# Fitting a minibinder to a DUF4367 domain

The site on this DUF4367 domain-containing protein from Bacillota poses a mixed chemical problem. Its strands and helices present nonpolar side chains that a binder can shield from water, alongside charged and polar groups that need either water or a suitable partner.

Target sequence: MGTYVEKPSLKVDWEQYADHATNDSMVKRGINQEMVDSYVANGKALSQGNGKYAFVSRDGVAVVTSNGKLVTTWSSANFDANMLEIVDKLFGKGK

The starting minibinder, 82 residues long: GYKFTKKYKDLIKKYDIMEDEVNTYIDLMQLRVKEKGVKSLSINLGKLEKDGIYLVLRVDKNGNVSFYEYDEDDEEYKKLIQ

Predicted structure:
């Protein structure tokens, strides 16, 4: 079960870990590296265990390892109404 | 993270979703179900466009995870997306 954690000082290492499959998925979803960096910088962190963190923001989510590898990312375009409400609660009203 | 059965792994793959995405949704839903004090929460995970079928993820108050497939015309599904 994931829990809120104090946000780690973590960012994606695009030079070391970028791969074709991840990049192709990002392009298909309309997400670039700058957007992912924003999700990590602005998002609230959930620990998923095994050195993985989900950074959840109103604009999207990035799952990143403690070593800076992007596991997956998706934008709020994929959030349904119930997911939008969950995210709104995480950040409070009026975001 | 959540440990998926083979059945659930196959469903997730069928809709072209990564397990780590689903784990994130489960984590958030488990937190929200507890905070809101409801019996369960449901979200749409994905859709097979040519079949008109949705995959719904449900998390209950005990943290149990279930997957359901619904036709887009299903009345039960329509209630879930209100």
């Amino acid at each position: 079960m994931g829990t809120y954690v104090e946000k780690p000082s973590l960012k994606v290492d695009w030079e070391q870990y970028a791969d074709h499959a991840t990049n192709d998925s990002m392009v298909k979803r309309g997400i670039n590296q700058e957007m992912v960096d924003s999700y990590v910088a602005n998002g609230k962190a959930l620990s998923q265990g095994n050195g993985k963190y989900a950074f959840v923001s109103r604009d999207g989510v990035a799952v990143v390892t403690s070593n800076g590898k992007l596991v997956t990312t998706w934008s709020s375009a994929n959030f349904d109404a119930n997911m939008l409400e969950i995210v709104d609660k995480l950040f409070g009203k009026g975001k | 993270g959540y440990k998926f059965t083979k059945k659930y792994k196959d469903l997730i793959k069928k809709y072209d979703i990564m397990e780590d995405e689903v784990n994130t949704y489960i984590d958030l839903m488990q937190l929200r179900v507890k905070e809101k004090g409801v019996k369960s929460l449901s979200i749409n995970l994905g859709k097979l466009e040519k079949d008109g079928i949705y995959l719904v993820l449900r998390v209950d108050k005990n943290g149990n995870v279930s997957f359901y497939e619904y036709d887009e015309d299903d009345e039960e599904y329509k209630k879930l997306i209100q």

All structures and changes in binding described here come from computational prediction, and none has been measured in the laboratory.

At the start, the binder's second helix lays Tyr25 and Leu28 on the nonpolar surface, while Asp20 and Glu21 form salt bridges with target Lys52 and Arg29, respectively. Its first strand runs past target Asp80 and Asn82. Target residues are always labelled as such, and all others belong to the binder. Each round alters the working design, the best so far, and its substitutions are kept only if predicted affinity rises.

## The middle of the helix and the neighbouring strand

Problem 1. What does Leu28Val + Arg32Tyr do to the starting design?

Solution. Predicted affinity rises, and this becomes the working design. Val28 keeps target Met83 but trades target Leu46, Val56 and Leu90 for target Ile86 and Phe91. Tyr32 replaces a salt bridge to target Glu85 with a hydrogen bond, reaches target Leu90 and removes a positive charge near target Lys89. Less repulsion may help, though neither substitution is tested alone.

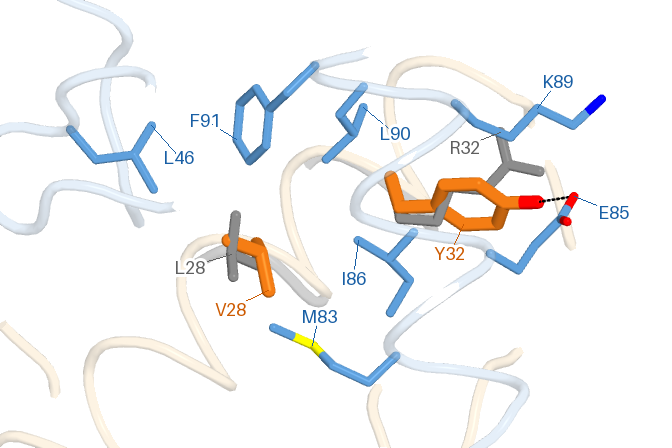
Leu28Val + Arg32Tyr, with old side chains in gray, new ones in orange and target residues, including Met83, Glu85 and Lys89, in blue. Throughout, dashed lines are the polar contacts of just the one model drawn; the text goes by what most predictions agree on, which may be fewer bonds.

Problem 2. How does Val28Leu + Ile43Phe + Ile81Val compare with the new working design?

Solution. Predicted affinity falls. Leu28 regains target Leu46 and Val56 at the expense of target Ile86 and Phe91. Position 43 shifts from target Asn82 to target Asp80 and Met83, where a ring may fit poorly. Position 81 makes no lasting contact.

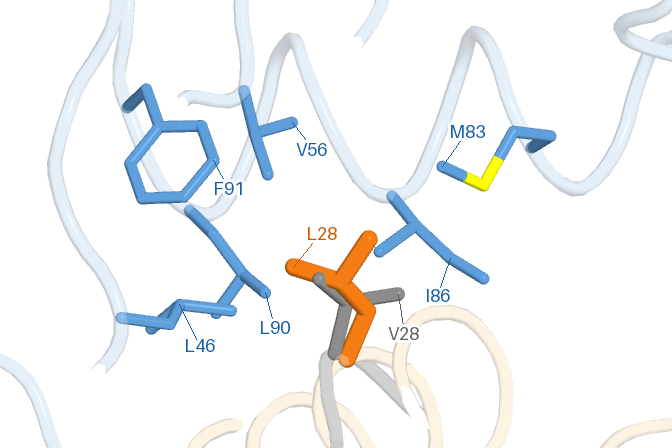
Val28Leu among target Leu46, Val56, Met83, Ile86 and Phe91.

Problem 3. What follows from Val28Thr + Glu35Met + Leu41Ile?

Solution. Predicted affinity falls sharply, and the binder cannot be placed reliably. Threonine would put a hydroxyl where valine meets target Met83, Ile86 and Phe91. Burying it could be costly, but there are no dependable new contacts to confirm this.

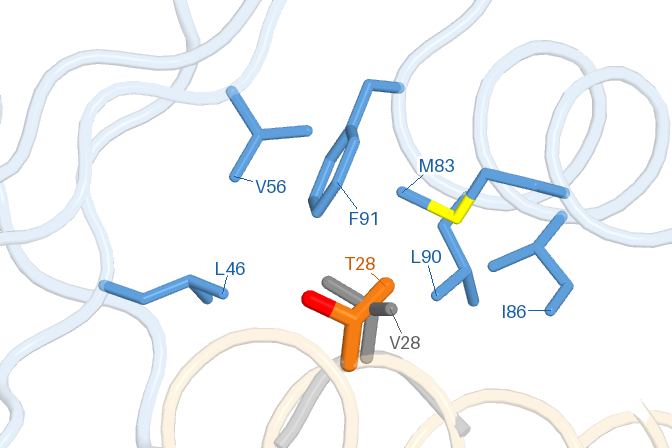
Val28Thr, overlaid on the earlier design's pose, near target Met83, Ile86 and Phe91.

Problem 4. How does Gly1Asn + Val28Ile + Ile43Phe fare?

Solution. The predicted affinity falls. Asn1 keeps the backbone hydrogen bond to target Gln48, but Ile28 exchanges valine's partners for target Val56, and Tyr32 loses its bond to target Glu85. Phe43 again meets target Asp80 and Met83, and its presence in both this round and round 2 makes it a suspect.

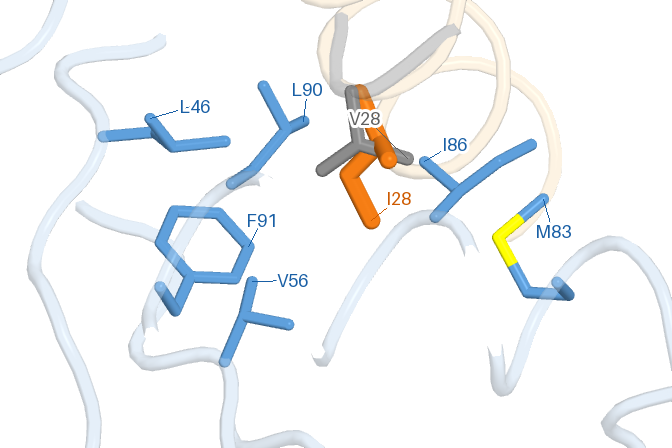
Val28Ile beside target Val56, Met83 and Ile86.

## Around target Trp74 and Arg29

Problem 5. What is the effect of Glu21Asn + Tyr25Arg?

Solution. There is a large fall in predicted affinity, with no trustworthy model of the complex. Glu21 had paired with target Arg29, while Tyr25 had hydrogen-bonded to target Trp74 and covered target Met83. Removing the acid and putting a cation on that nonpolar patch plausibly explains the loss.

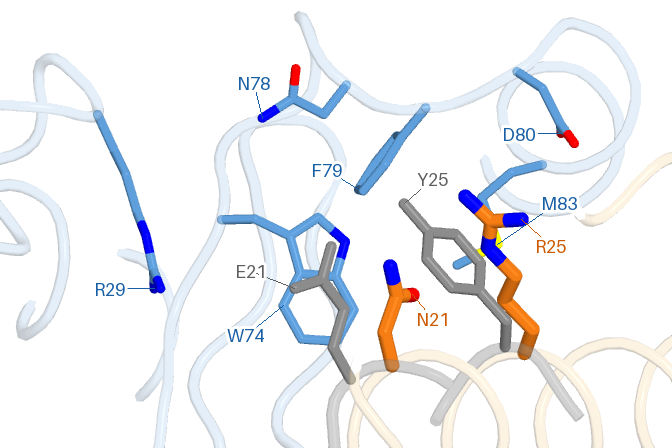
Glu21Asn + Tyr25Arg with target Arg29, Trp74 and Met83.

Problem 6. Which way does Tyr25Trp + Asn44Asp + Leu80Trp move the prediction?

Solution. Predicted affinity falls. Trp25 reaches further, to target Phe79 and Val87, but lacks the hydrogen bond to target Trp74, and Val28 loses target Met83. Asp44 keeps its backbone bond to target Asp80 while bringing like charges together. Trp80 has no stable partner. Either crowding or repulsion could outweigh the added packing.

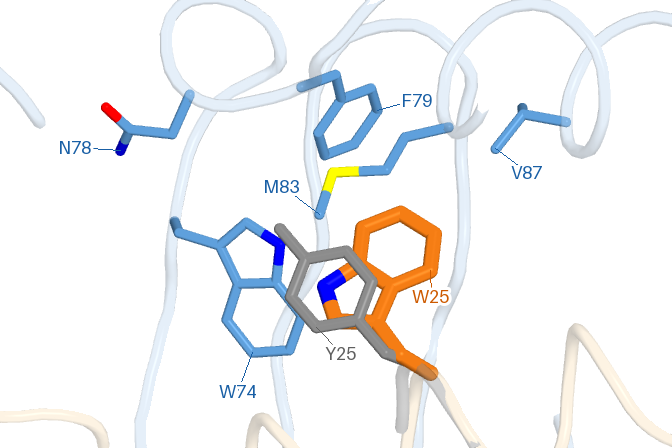
Tyr25Trp against target Trp74, Phe79, Met83 and Val87.

Problem 7. What happens with Gly1Pro + Glu21Arg + Asp27Ser?

Solution. Predicted affinity holds about level, so the working design stays. Pro1 and Ser27 still touch target Gln48 and Gly2, respectively, but without the hydrogen bonds. Arg21 remains against target Trp74 while turning the salt bridge with target Arg29 into a meeting of like charges. The contacts do not explain why this costs so little.

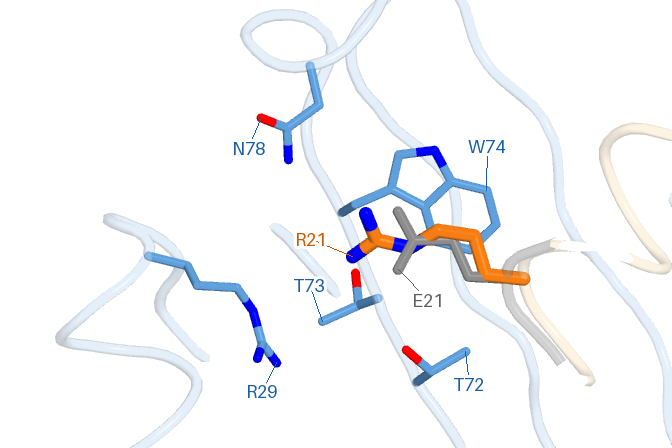
Glu21Arg near target Arg29, Thr72 and Trp74.

## The strands and the helix face

Problem 8. What does Asn23Gln + Leu41Ile + Leu57Ala do?

Solution. Predicted affinity rises, and all three substitutions are carried forward. The longer Gln23 rests on target Gln48, which asparagine only grazed. Ile41 retains target Asn82 and Ile86, and position 57 has no regular target contact. Elsewhere, Ile43 gains target Ile86 and Leu80 gains a backbone hydrogen bond with target Asn82, while Gly1 loses its bond. The strands may settle differently, but no single substitution can be credited.

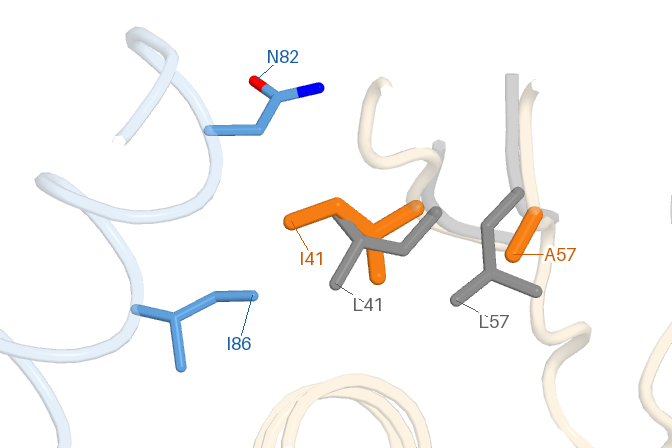
Leu41Ile + Leu57Ala with target Asn82 and Ile86.

Problem 9. How does Tyr25Phe + Val28Leu + Leu45Ile compare?

Solution. Predicted affinity is about unchanged, and nothing is kept. Phe25 still covers target Trp74 and Met83 without tyrosine's hydrogen bond. Leu28 adds target Leu46 and Phe91 but loses target Ile86, and Ile45 stays out of the interface. The hydroxyl may be dispensable, or gains and losses may cancel.

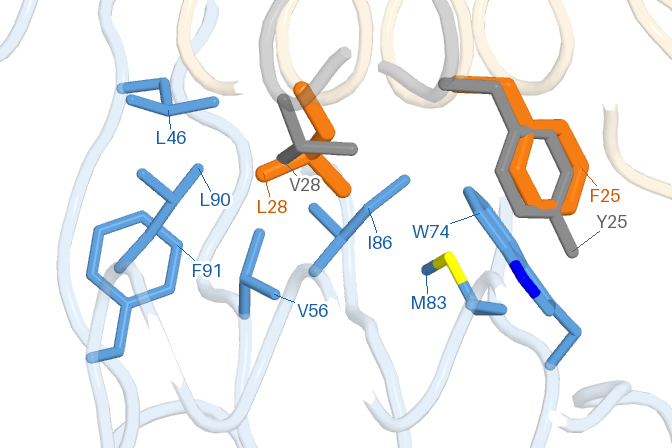
Tyr25Phe + Val28Leu among target Leu46, Trp74, Met83 and Phe91.

Problem 10. What results from Asp20Tyr + Tyr25Ala + Ile41Val?

Solution. Predicted affinity falls steeply. Tyr20 adds packing on target Val63 and Thr72 but gives up the salt bridge to target Lys52 and the backbone bond with target Gln48. Ala25 leaves target Trp74 and hardly reaches target Met83, and Val41 loses target Asn82. Hydrogen bonds from Tyr32 and Asn44 also vanish, suggesting a widely loosened interface.

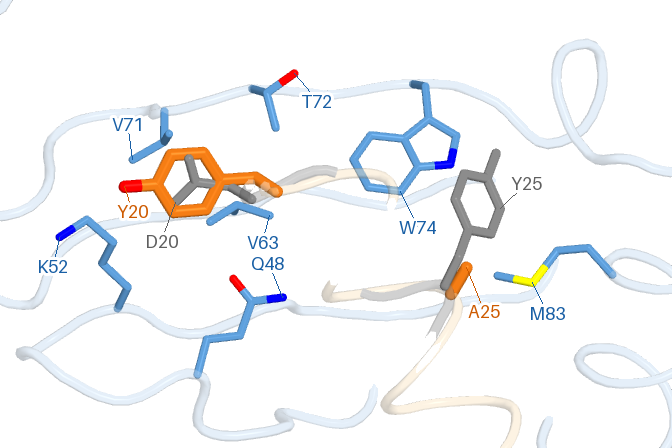
Asp20Tyr + Tyr25Ala with target Lys52, Val71, Trp74 and Met83.

## Along the helix, beside the target's N-terminus

Problem 11. Does Asp27Asn + Lys36Met change the prediction?

Solution. Predicted affinity stays roughly the same, and the working design stands. Asn27 preserves the hydrogen bond to the backbone of target Gly2, which apparently needs no charge. Met36 lies against target Lys89, where lysine had no lasting partner, while Leu80 loses its bond to target Asn82.

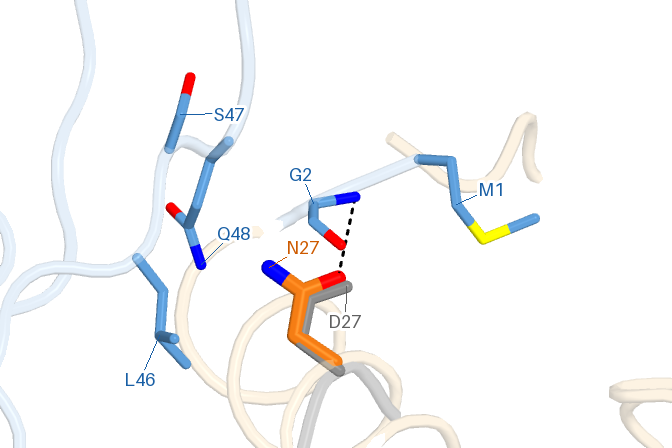
Asp27Asn near target Met1, Gly2 and Gln48.

Problem 12. What is the outcome of Glu21Ser + Gln30Asn + Leu31Pro?

Solution. Predicted affinity falls a long way. Ser21 hydrogen-bonds to target Thr72 instead of pairing with target Arg29, and Asn30 keeps target Met1. Pro31 loses leucine's packing on target Tyr4 and Leu46 and only brushes target Gly2. Lacking a backbone NH, proline may also distort the helix.

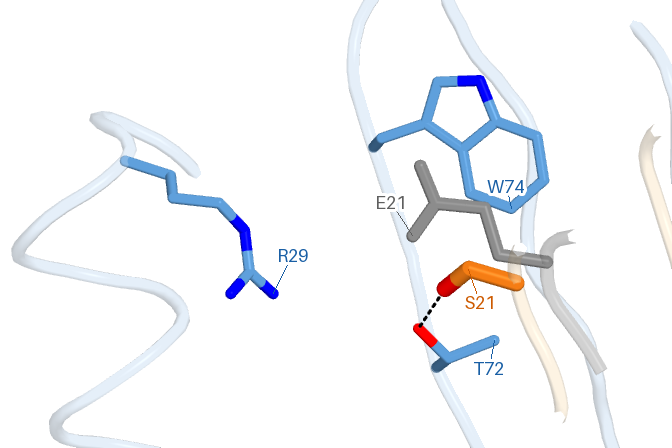
Glu21Ser beside target Arg29, Thr72 and Trp74.

Problem 13. How does the design respond to Glu21Asp + Asp27Ala + Tyr32Arg?

Solution. The fall in predicted affinity is large. Asp21 still pairs with target Arg29, but Ala27 has no side-chain group to hydrogen-bond with target Gly2. Arg32 forms a salt bridge to target Glu85 while giving up target Lys89 and Leu90. Since round 7 tolerates losing the bond at position 27, the missing tyrosine ring is the likelier cause.

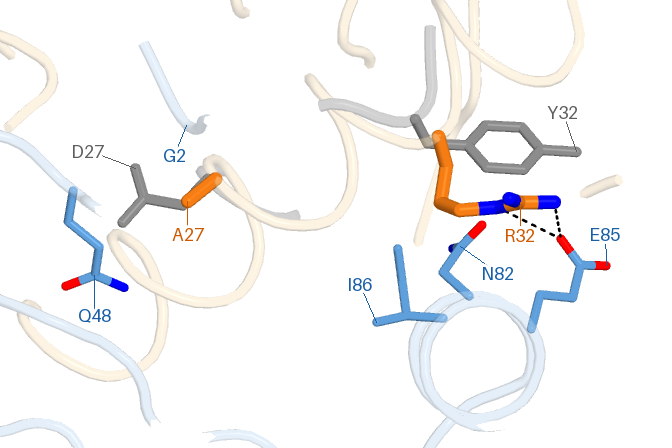
Asp27Ala + Tyr32Arg, with the old binder overlaid on the new pose, near target Gly2, Glu85 and Ile86.

## Around target Met83 and Ile86

Problem 14. What does Val28Trp + Tyr32His + Ile43Asn produce?

Solution. Predicted affinity falls sharply, and no reliable binding arrangement emerges. The replaced side chains all touched target Ile86. Tryptophan may be too bulky here, and histidine and asparagine too polar, but their effects cannot be separated.

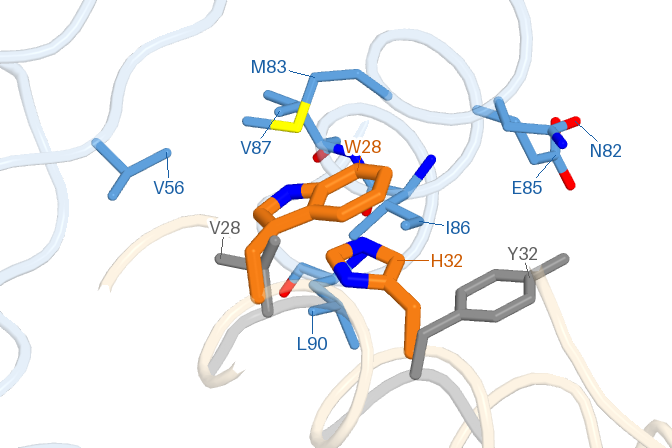
Val28Trp + Tyr32His, overlaid on the earlier design's pose, near target Met83, Glu85 and Ile86.

Problem 15. Where does Glu21Gln + Ile43Leu lead?

Solution. Predicted affinity falls. Gln21 keeps target Trp74 but loses the salt bridge, while Leu43 retains target Met83 and Ile86 and adds target Asn82. The lost charge is a tempting explanation, yet round 7 tolerates its reversal. Side-chain shape at position 43 may matter too, and the contacts leave the cause open.

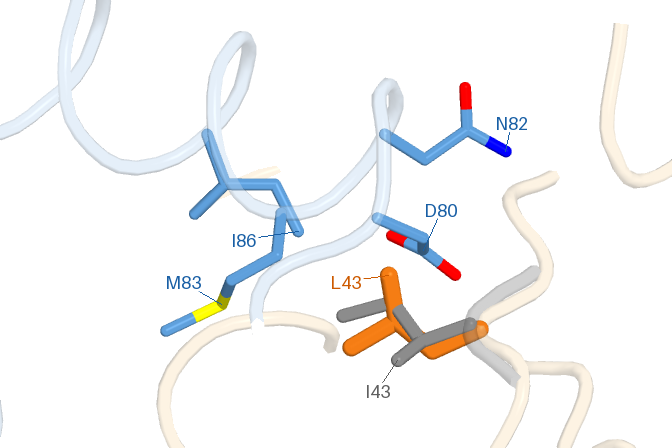
Ile43Leu among target Asp80, Asn82, Met83 and Ile86.

Problem 16. What comes of Met29Leu + Leu31Phe + Lys34Glu?

Solution. Here predicted affinity falls. Phe31 keeps target Tyr4 but exchanges target Gly2 and Leu46 for target Leu90, a contact that Glu35 loses. Ile43 also parts from target Ile86. Positions 29 and 34 have little or no target contact, so the ring may be responsible, although effects within the binder remain possible.

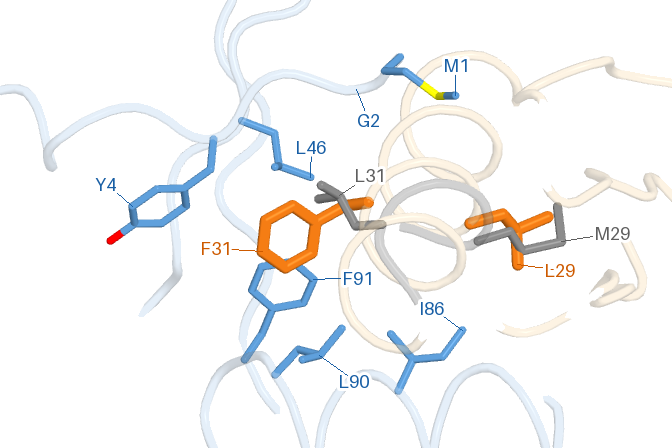
Met29Leu + Leu31Phe with target Tyr4, Leu46, Ile86 and Leu90.

Problem 17. How does Val28Leu + Lys36Met + Leu45Ile fare?

Solution. Predicted affinity rises, and the substitutions are kept. Leu28 holds target Val56, Met83 and Ile86 and adds target Leu46 and Phe91. Met36 meets target Lys89, while Ile45 has no direct partner. Asp16 gains a salt bridge to target Lys28 and Glu21 a hydrogen bond to target Thr72, though Leu80 loses its bond. Each substitution also appears in a neutral round, so the benefit seems to depend on the combination.

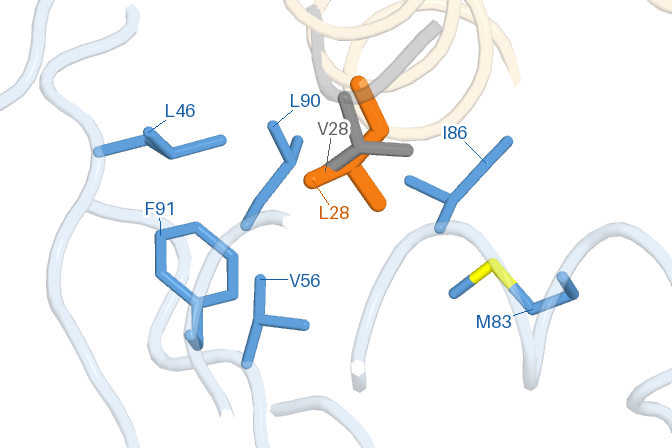
Val28Leu among target Leu46, Val56, Met83, Ile86 and Phe91.

## The whole interface

The design from round 17 is the best overall, with predicted affinity far above the start and a confidently modelled interface. It carries Asn23Gln + Arg32Tyr + Lys36Met + Leu41Ile + Leu45Ile + Leu57Ala, and position 28 is leucine again.

Final sequence: GYKFTKKYKDLIKKYDIMEDEVQTYIDLMQLYVKEMGVKSISINIGKLEKDGIYLVARVDKNGNVSFYEYDEDDEEYKKLIQ

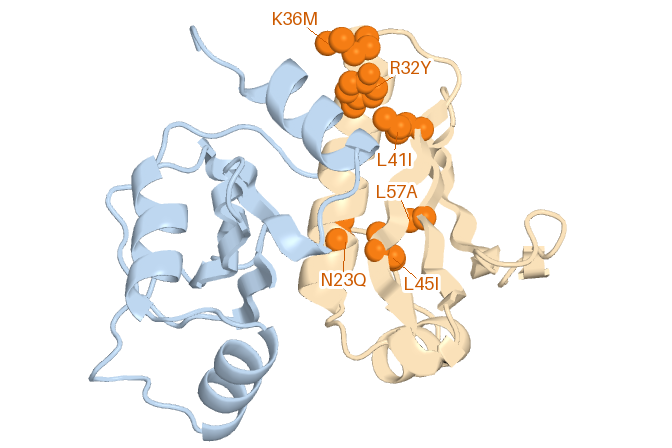
The final complex, with the target in pale blue, the binder in pale orange and side chains that differ from the start as orange spheres.

The predictions favor a helix with a closely fitted nonpolar centre. Position 25 suits tyrosine, or perhaps phenylalanine, against target Trp74 and Met83. Position 28 suits leucine or valine, depending on the surrounding sequence. Leu31 covers target Tyr4, and Tyr32 combines packing on target Ile86 and Lys89 with a hydrogen bond to target Glu85. On the strand, the favored designs place isoleucines at 41 and 43 over target Ile86, with backbone hydrogen bonds linking Ser42 to target Asn82 and Asn44 to target Asp80.

Around this centre, the best model pairs Asp16, Asp20 and Glu21 with target Lys28, Lys52 and Arg29, respectively, and rests Gln23 on target Gln48 and Met36 on target Lys89. The acids at 21 and 27 appear replaceable in some combinations.

Because substitutions always come in groups, what to avoid is an inference. The predictions disfavor designs with alanine, arginine or tryptophan at 25, with threonine, isoleucine or tryptophan at 28, or with proline or phenylalanine at 31. They also argue against replacing Asp20, Tyr32 or Ile43 with the residues tried, and against placing an acid beside target Asp80.